# Reading an antibody interface on histidine-rich glycoprotein

A leucine on a strand of the cystatin domain of human histidine-rich glycoprotein lies where both chains of an antibody Fv meet this target. An arginine follows it, and an acidic stretch faces the heavy chain.

Target sequence: VSPTDCSAVEPEAEKALDLINKRRRDGYLFQLLRIADAHLDRVENTTVYYLVLDVQESDCSVLSRKYWNDCEPPDSRRPSEIVIGQCKVIATRHSHESQDLRVIDFNCTTSSVSSALA

Starting Fv: VH: QVQLQESGPGLVKPSQTLSLTCSFSGFSVSDSKFILGWIRQPSGKGLEWLAHINYKDKKRYNPSLKSRLTISKDTSKNQVSLKITSVTAADTAVYFCAHRDKVTRSLDYWGQGTLVTVSS VL: DIQMTQSTSSLSASVGDRVTITCRASQSVGNILNWYQQKPGKAVKLLIYYASYLQSGVPSRFSGSGSGTDYTLTISSLQQEDFATYFCQQALSRTLTFGQGTKLEIK

Structure prediction before any mutation:
């Protein structure tokens, strides 16, 4: 497993977050805030991505079926309702280009921005 | 590689409409990373966000100014425009065009700004 | 709207000094806090995003820290080219808001 530049895996992080959002059934779609950590491993023809993603709930319900990039941050007039979190993700892609990214496993933890301590 | 250049009238009379144009290069209006906005700075004062527009033509405005602002884009010219109606001396400022990173939400590329003075 | 306050409007310092500029938000902004450098006649430059991460091409003497409502920008050894105005900005909410700026001048 090798560390990698987080900017180099931005497309994979964005796709992984989209796939995670599609598996969620309540709350609001997560938007990507940053890639907190990224490692990759190449096993034969497969690249494995180990991603840690900082996220924020947007103004779109998960039931909206929207792409998270089309959503906006929430209104500042409701600060106690703003939710941030972190998702730890394992995803794979074949190195034969054109293969879709697949999320193998993920775990997300969230809290309100007022109670999220370092 | 990303470049932004503002253009504006320089001088506008009170009650008229101020029109600004941002010409850009280094990214496509159809790219999901396309988010451009306008920020202004009155002389000796801080920065005030005005509006931004994304690749799907979704528009957002500063609520305090929303009734007077219109942002638009012209994909054929690689331009984003801002109009401010019914201007007063309070609208005298340097106006900046800036790109917003969709992930970090930072304003990662700015133009050099264009001064607009509202005076009789 | 989330109000951003930079309590110091002007600072005087000498080359080589360690300088700290502060920014306070009216509510917690969850580290979604950026810092910018402005020099007259030049495009504004992003320095720090997400409270503590350096933008590409920014010298390592710049650092950001803080959490919740209180954030700082630190310049560890001030250089001649660092005399400028510095702004913080929150992006937690839809309406972007900036601090009023801190001008750093040669003593």

Every structure here is computed, and every verdict on binding comes from a predicted interface rather than a measurement. HC and LC mark the antibody's heavy and light chains, each numbered sequentially; unmarked residues belong to the target.

## Trial 1

Do HC Val103→Ile and LC Ser93→Tyr strengthen the antibody's hold? The CDR-H3 valine rests against Leu32 and Leu33, and the CDR-L3 serine against Ser76.

Yes, predicted binding strengthens, and both swaps enter the running best. The isoleucine keeps both leucines and reaches Glu14, while the tyrosine meets Arg77 and Ile82. The larger side chains probably bury more surface, though neither can be credited alone.

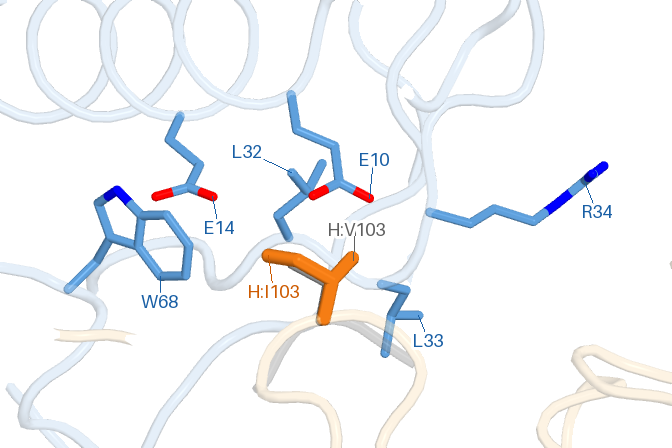
HC Val103→Ile, with the old side chain gray, the new one orange, and target residues including Glu14, Leu32 and Leu33 blue. Throughout, dashed lines are the polar contacts of just the one model drawn; the text follows the consensus of the predictions, so the two can differ.

## Trial 2

Do HC Thr104→Gly and LC Tyr53→Thr make a better, worse or equivalent binder? The CDR-H3 threonine only grazes Leu33; the CDR-L2 tyrosine lies against Arg34 and hydrogen-bonds to it.

A better binder is predicted, and both swaps are kept. The glycine's backbone hydrogen-bonds to the backbone of Leu32 and Leu33, while LC Thr53 preserves the Arg34 contacts. Removing a side chain plausibly lets CDR-H3 settle against the strand.

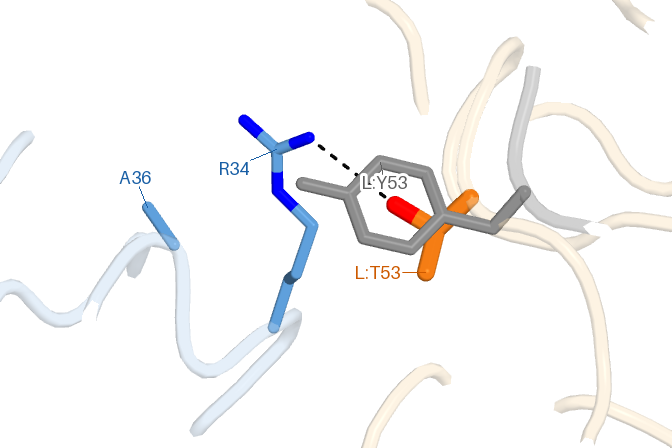
LC Tyr53→Thr beside Arg34 and Ala36.

## Trial 3

Do HC Lys58→Ile and LC Thr53→Asn reduce affinity? The CDR-H2 lysine hydrogen-bonds to Asp70's backbone, and the threonine engages Arg34.

No, predicted affinity is about the same, and the running best stands. The isoleucine scarcely reaches Asp70, while the asparagine still bonds to Arg34. The lysine's backbone bond seems dispensable.

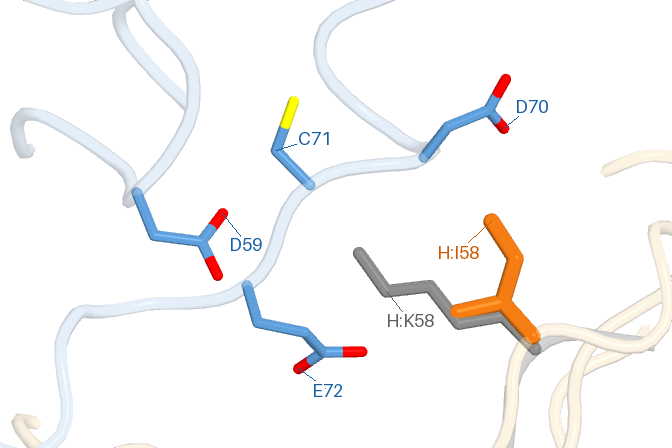
HC Lys58→Ile near Asp70 and Glu72.

## Trial 4

Would HC His52→Tyr and LC Ser52→Trp strengthen the grip? The CDR-H2 histidine hydrogen-bonds to Glu72, and the CDR-L2 serine just brushes Arg34.

No, the modelled grip weakens, and both are dropped. The tyrosine retains the Glu72 bond, and the tryptophan adds little contact. HC Arg100 loses its salt bridge to Glu72, but others form, so the contacts leave the decline unexplained.

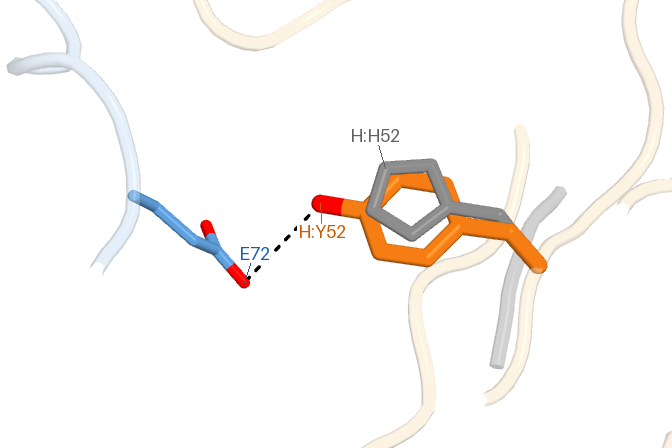
HC His52→Tyr beside Glu72.

## Trial 5

Is binding enhanced by HC Lys102→Arg and LC Thr53→Tyr? The CDR-H3 lysine forms a salt bridge with Glu14 and leans on Asn69; the threonine contacts Arg34.

No, predicted binding is slightly diminished, so neither stays. The arginine bridges Glu10 as well as Glu14, and the tyrosine maintains the Arg34 contacts. HC Ile103 shifts away from Glu10 and Leu32, which may offset the added charge pairing.

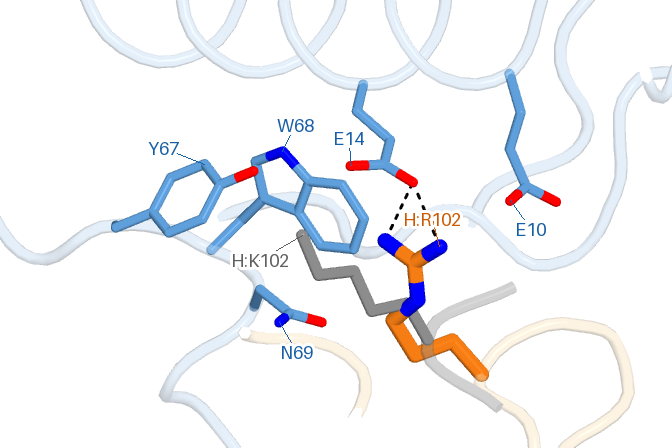
HC Lys102→Arg with Glu10, Glu14 and Asn69.

## Trial 6

Do HC Lys56→His and LC Gln27→Met tighten the hold? The CDR-H2 lysine forms a salt bridge with Asp70, and the CDR-L1 glutamine touches Pro79.

No, computed binding stays roughly where it was, and neither is adopted. The histidine hydrogen-bonds to Asp70 and stays nestled against it, perhaps making up for the salt bridge. The methionine takes over at Pro79.

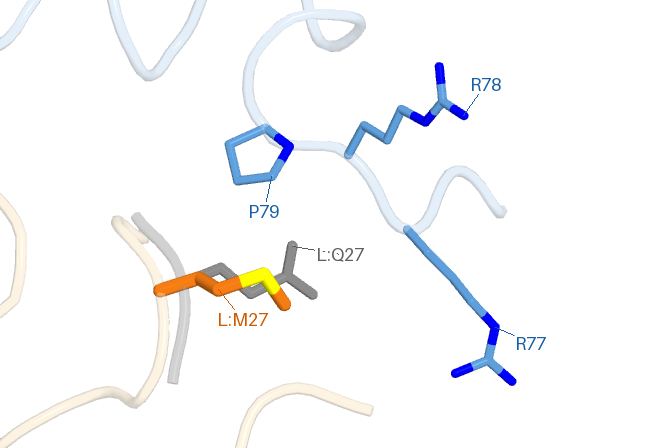
LC Gln27→Met near Arg77, Arg78 and Pro79.

## Trial 7

Is the binder better, worse or equivalent with HC Tyr55→His and HC Lys102→Leu? The CDR-H2 tyrosine bonds to and rests on Asp70; the lysine contacts Glu14 and Asn69.

It is predicted to be equivalent, leaving the running best unchanged. The histidine keeps the hydrogen bond, and the leucine lies against Trp68 and Asn69. HC Lys33 now pairs with Glu14, possibly replacing the lost charge.

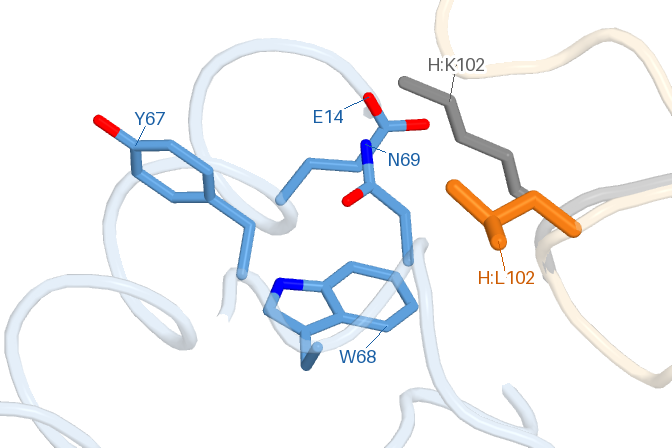
HC Lys102→Leu with Glu14, Trp68 and Asn69.

## Trial 8

Do HC Arg100→Leu and LC Tyr93→Phe lower affinity? The CDR-H3 arginine pairs with Glu72. The tyrosine touches Ser76, Arg77 and Ile82 and bonds to Arg77's backbone.

No, expected affinity holds about level, and neither is kept. The leucine makes no lasting contact, but HC Lys58 and HC Arg60 bridge to Glu72. The phenylalanine covers Pro74, Ser76 and Ile82, suggesting that the ring matters more than the hydroxyl.

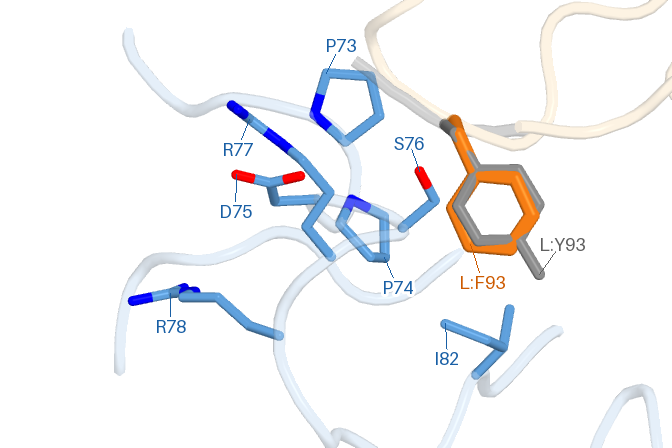
LC Tyr93→Phe among Pro74, Ser76, Arg77 and Ile82.

## Trial 9

Would HC Lys56→Arg and LC Gln27→Phe firm up the grip? The lysine pairs with Asp70, and the glutamine sits against Pro79.

No, the predicted grip weakens, and both are discarded. The arginine keeps the salt bridge but not the close packing, and the phenylalanine still meets Pro79. LC Tyr49 and LC Thr53 both let go of Arg34, a possible indirect cost.

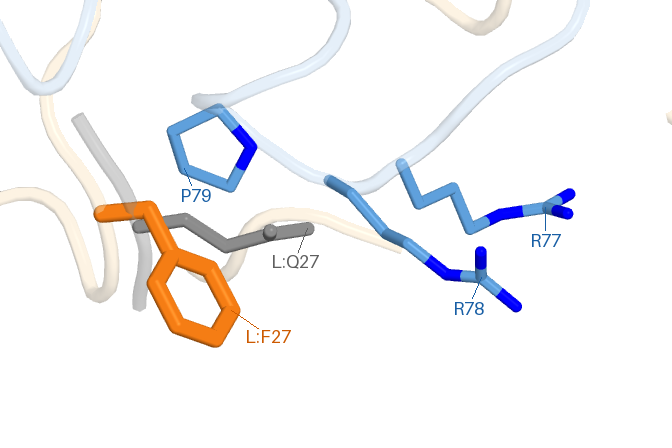
LC Gln27→Phe near Arg77, Arg78 and Pro79.

## Trial 10

Is binding enhanced by HC Lys56→His and LC Tyr50→Glu? The lysine bridges to Asp70, while the CDR-L2 tyrosine spreads over Leu33, Arg34 and Asp54.

No, modelled binding is diminished, and the running best stands. The histidine bonds to Asp70, though HC Tyr55 loses it. The glutamate gains a salt bridge with Arg34 but brings negative charge close to Asp54. Since the histidine is tolerated in trial 6, that repulsion and the missing ring are the likelier causes.

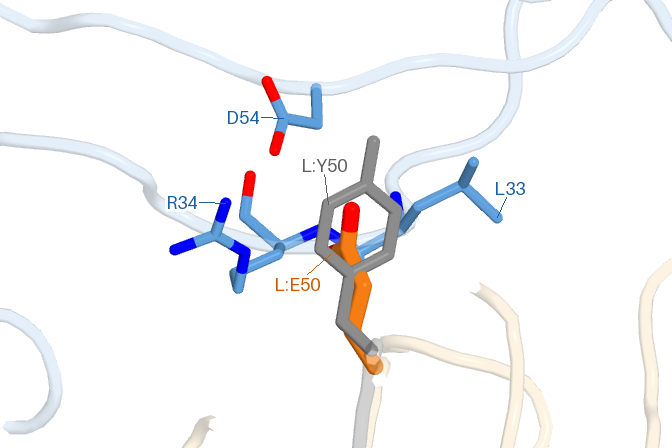
LC Tyr50→Glu with Leu33, Arg34 and Asp54.

## Trial 11

Do HC Lys102→Gly and LC Leu92→Phe strengthen the hold? The lysine contacts Glu14 and Asn69. The CDR-L3 leucine lies against Ile82 and Val113, its backbone bonded to Gln56.

No, predicted binding gets far weaker, and neither survives. The glycine loses Glu14 and hardly meets Asn69, while the phenylalanine adds packing against Gln56 and Ile84. A stripped, more flexible CDR-H3 or crowding by the ring could be responsible; this pair cannot separate them.

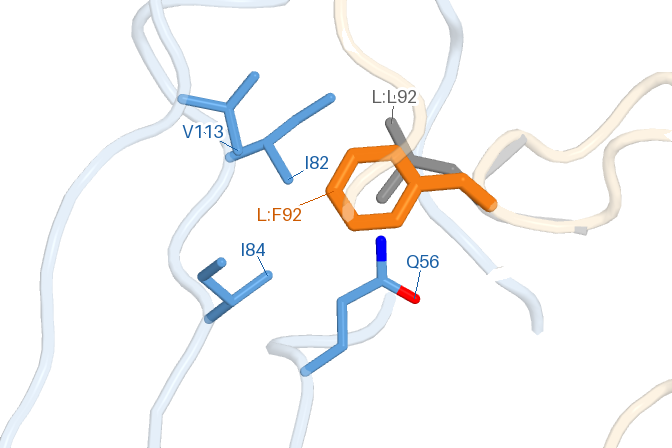
LC Leu92→Phe among Gln56, Ile82, Ile84 and Val113.

## Trial 12

Do HC Lys58→Arg and LC Tyr49→Gln give a better, worse or equivalent binder? The lysine bonds to Asp70's backbone, and the framework tyrosine rests on Arg34.

An equivalent one is predicted, so neither is retained. The arginine keeps the bond and bridges to Asp59, but approaches the positive Lys66. The glutamine has no stable contact. Gains and losses may cancel.

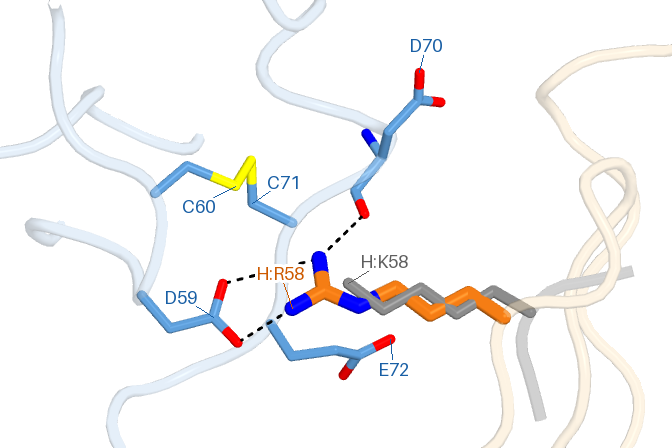
HC Lys58→Arg near Asp59, Asp70 and Glu72.

## Trial 13

Do LC Thr53→Phe and LC Tyr93→Ser reduce affinity? The threonine hydrogen-bonds to Arg34, and the tyrosine spans Ser76, Arg77 and Ile82.

Yes, predicted affinity falls, and both are set aside. The phenylalanine touches Arg34 without bonding, and the serine reaches only Ser76. Losing the ring's cover of Ile82 would fit trials 1 and 8, though the missing Arg34 bond may contribute.

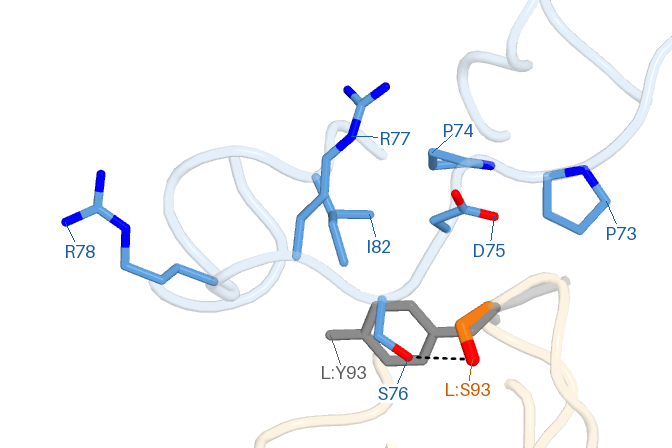
LC Tyr93→Ser with Ser76, Arg77 and Ile82.

## Trial 14

Would LC Leu92→His and LC Tyr93→Arg strengthen the grip? Both old residues touch Ile82, with the leucine also meeting Gln56 and Val113, and the tyrosine Ser76 and Arg77.

No, the computed grip weakens, and the running best remains. The histidine adds a side-chain bond to Gln56, and the arginine bonds to the backbone of Asp75 and Ser76. Both still contact Ile82, where burying polar groups may cost more than those bonds repay.

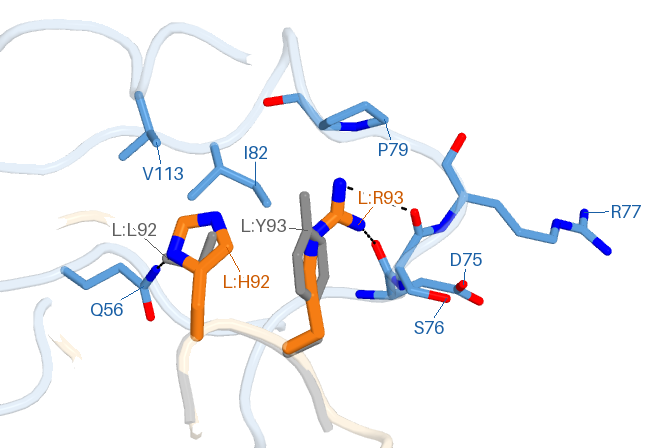
LC Leu92→His and LC Tyr93→Arg with Gln56, Asp75, Ser76, Ile82 and Val113.

## Trial 15

Is binding enhanced by HC Lys58→Tyr and LC Tyr49→Ile? The lysine bonds to Asp70's backbone, and the old tyrosine leans on Arg34.

No, predicted binding is essentially unaltered, and neither carries forward. The new tyrosine lies against Asp70, while the isoleucine only skims Leu33. As in trials 3 and 12, neither original contact appears essential.

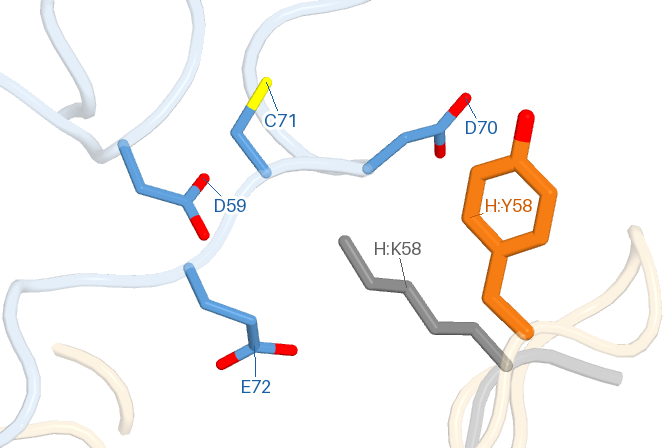
HC Lys58→Tyr near Asp70 and Glu72.

## Trial 16

Do HC Lys102→His and LC Ile32→Tyr improve the hold? The lysine engages Glu14 and Asn69, and the CDR-L1 isoleucine sits on Leu33.

No, modelled binding gets slightly weaker, so both are dropped. The histidine trades the Glu14 salt bridge for a hydrogen bond, and the tyrosine still touches Leu33. HC Gly104 loses its backbone bond to Leu32, which may explain the small decline.

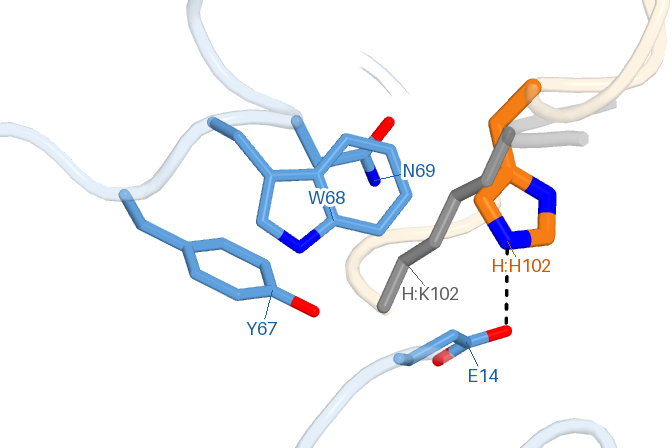
HC Lys102→His with Glu14, Trp68 and Asn69.

## Trial 17

Is the binder better, worse or equivalent with HC Lys58→Asp and LC Asn31→Lys? The old lysine bonds to Asp70's backbone, and the CDR-L1 asparagine has no consistent partner.

A better binder is predicted, and both swaps join the running best. The aspartate makes only glancing contact with Asp70, while the new lysine reaches Ala118. That extension of the interface may help, but the contacts explain little, especially with an acid placed near an acidic patch.

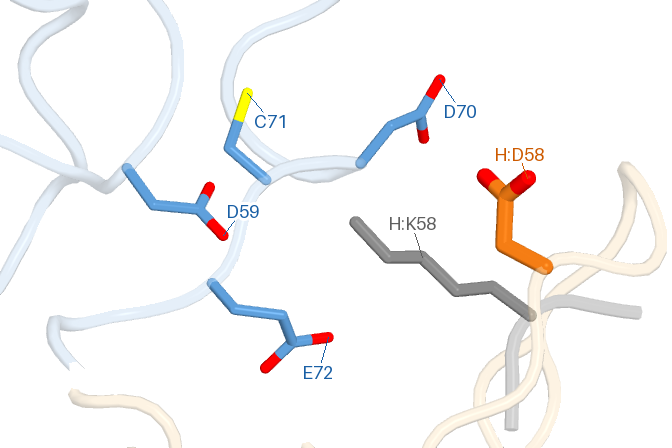
HC Lys58→Asp near Asp59, Asp70 and Glu72.

## Trial 18

Do HC Ile35→Leu and HC Lys102→Ile reduce affinity? The CDR-H1 isoleucine grazes Asn69. The lysine now bridges to Glu14, bonds to Tyr67 and touches Trp68 and Asn69.

No, predicted affinity stays much as it is, and neither is adopted. The leucine has no stable contact, but HC Ile102 packs against all the lysine's partners. HC Lys33 again pairs with Glu14, so packing may suffice when the charge comes from elsewhere.

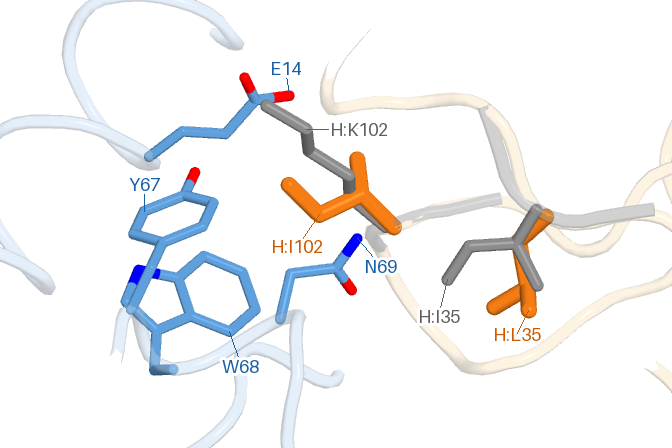
HC Lys102→Ile and HC Ile35→Leu with Glu14, Tyr67, Trp68 and Asn69.

## Trial 19

Would HC Tyr55→Asn and LC Leu92→Gly tighten the grip? The tyrosine holds Asp70; the leucine touches Ile82 and Val113 and bonds through its backbone to Gln56.

No, expected binding stays roughly where it was, and the running best stands. The asparagine loses Asp70, but HC Asn54 bonds to it instead. The glycine preserves the Gln56 bond, and LC Ile32 now touches Gln56. Neighbours apparently compensate for both side chains.

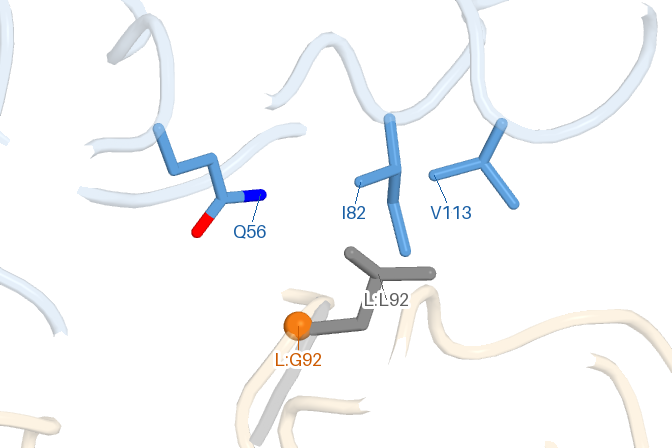
LC Leu92→Gly with Gln56, Ile82 and Val113.

## The overall best design

The design from trial 17 is predicted to bind far better than the start, with a confidently modelled interface. It carries HC Lys58→Asp, HC Val103→Ile, HC Thr104→Gly, LC Asn31→Lys, LC Tyr53→Thr and LC Ser93→Tyr.

Final Fv: VH: QVQLQESGPGLVKPSQTLSLTCSFSGFSVSDSKFILGWIRQPSGKGLEWLAHINYKDDKRYNPSLKSRLTISKDTSKNQVSLKITSVTAADTAVYFCAHRDKIGRSLDYWGQGTLVTVSS VL: DIQMTQSTSSLSASVGDRVTITCRASQSVGKILNWYQQKPGKAVKLLIYYASTLQSGVPSRFSGSGSGTDYTLTISSLQQEDFATYFCQQALYRTLTFGQGTKLEIK

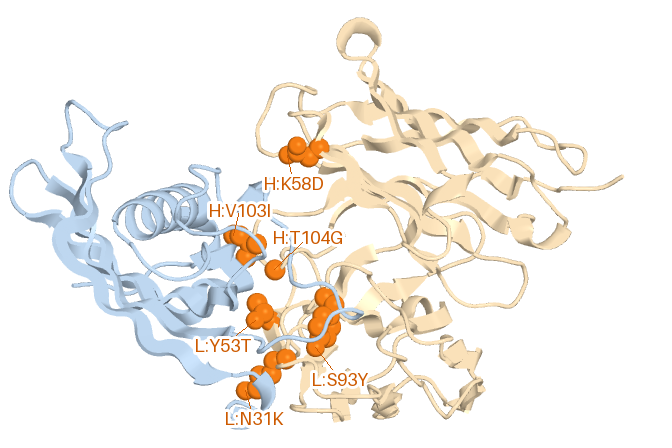
The whole final complex, with the target pale blue, the binder pale orange and side chains that differ from the start as orange spheres.

## What this target wants

Along the strand from Gln31 to Arg34, the predictions favor a close-fitting CDR-H3: hydrophobic HC Ile103, HC Gly104 for backbone pairing, and HC Arg105, never varied, bonding to Gln31 and Gln56. Beside Arg34, they favor aromatic LC Tyr50 and a small polar residue at LC 53.

Near Ser76 and Ile82, they favor tyrosine or phenylalanine at LC 93. Leucine or glycine serves at LC 92, while the unvaried LC Arg94 holds Asp59 and the backbone of Pro73 and Pro74.

Asp70 and Glu72 take hydrogen-bond donors and positive charges from HC His52, HC Tyr55, HC Lys56, HC Arg60 and HC Arg100, with some redundancy. HC 58 is permissive, and HC 102 accepts lysine, leucine or isoleucine.

The predictions disfavor an acid beside Asp54, polar replacements against Ile82, larger rings at HC 52 and LC 52 together, and above all HC Gly102 combined with LC Phe92. Because every swap is tested with a partner, each single-position preference remains an inference.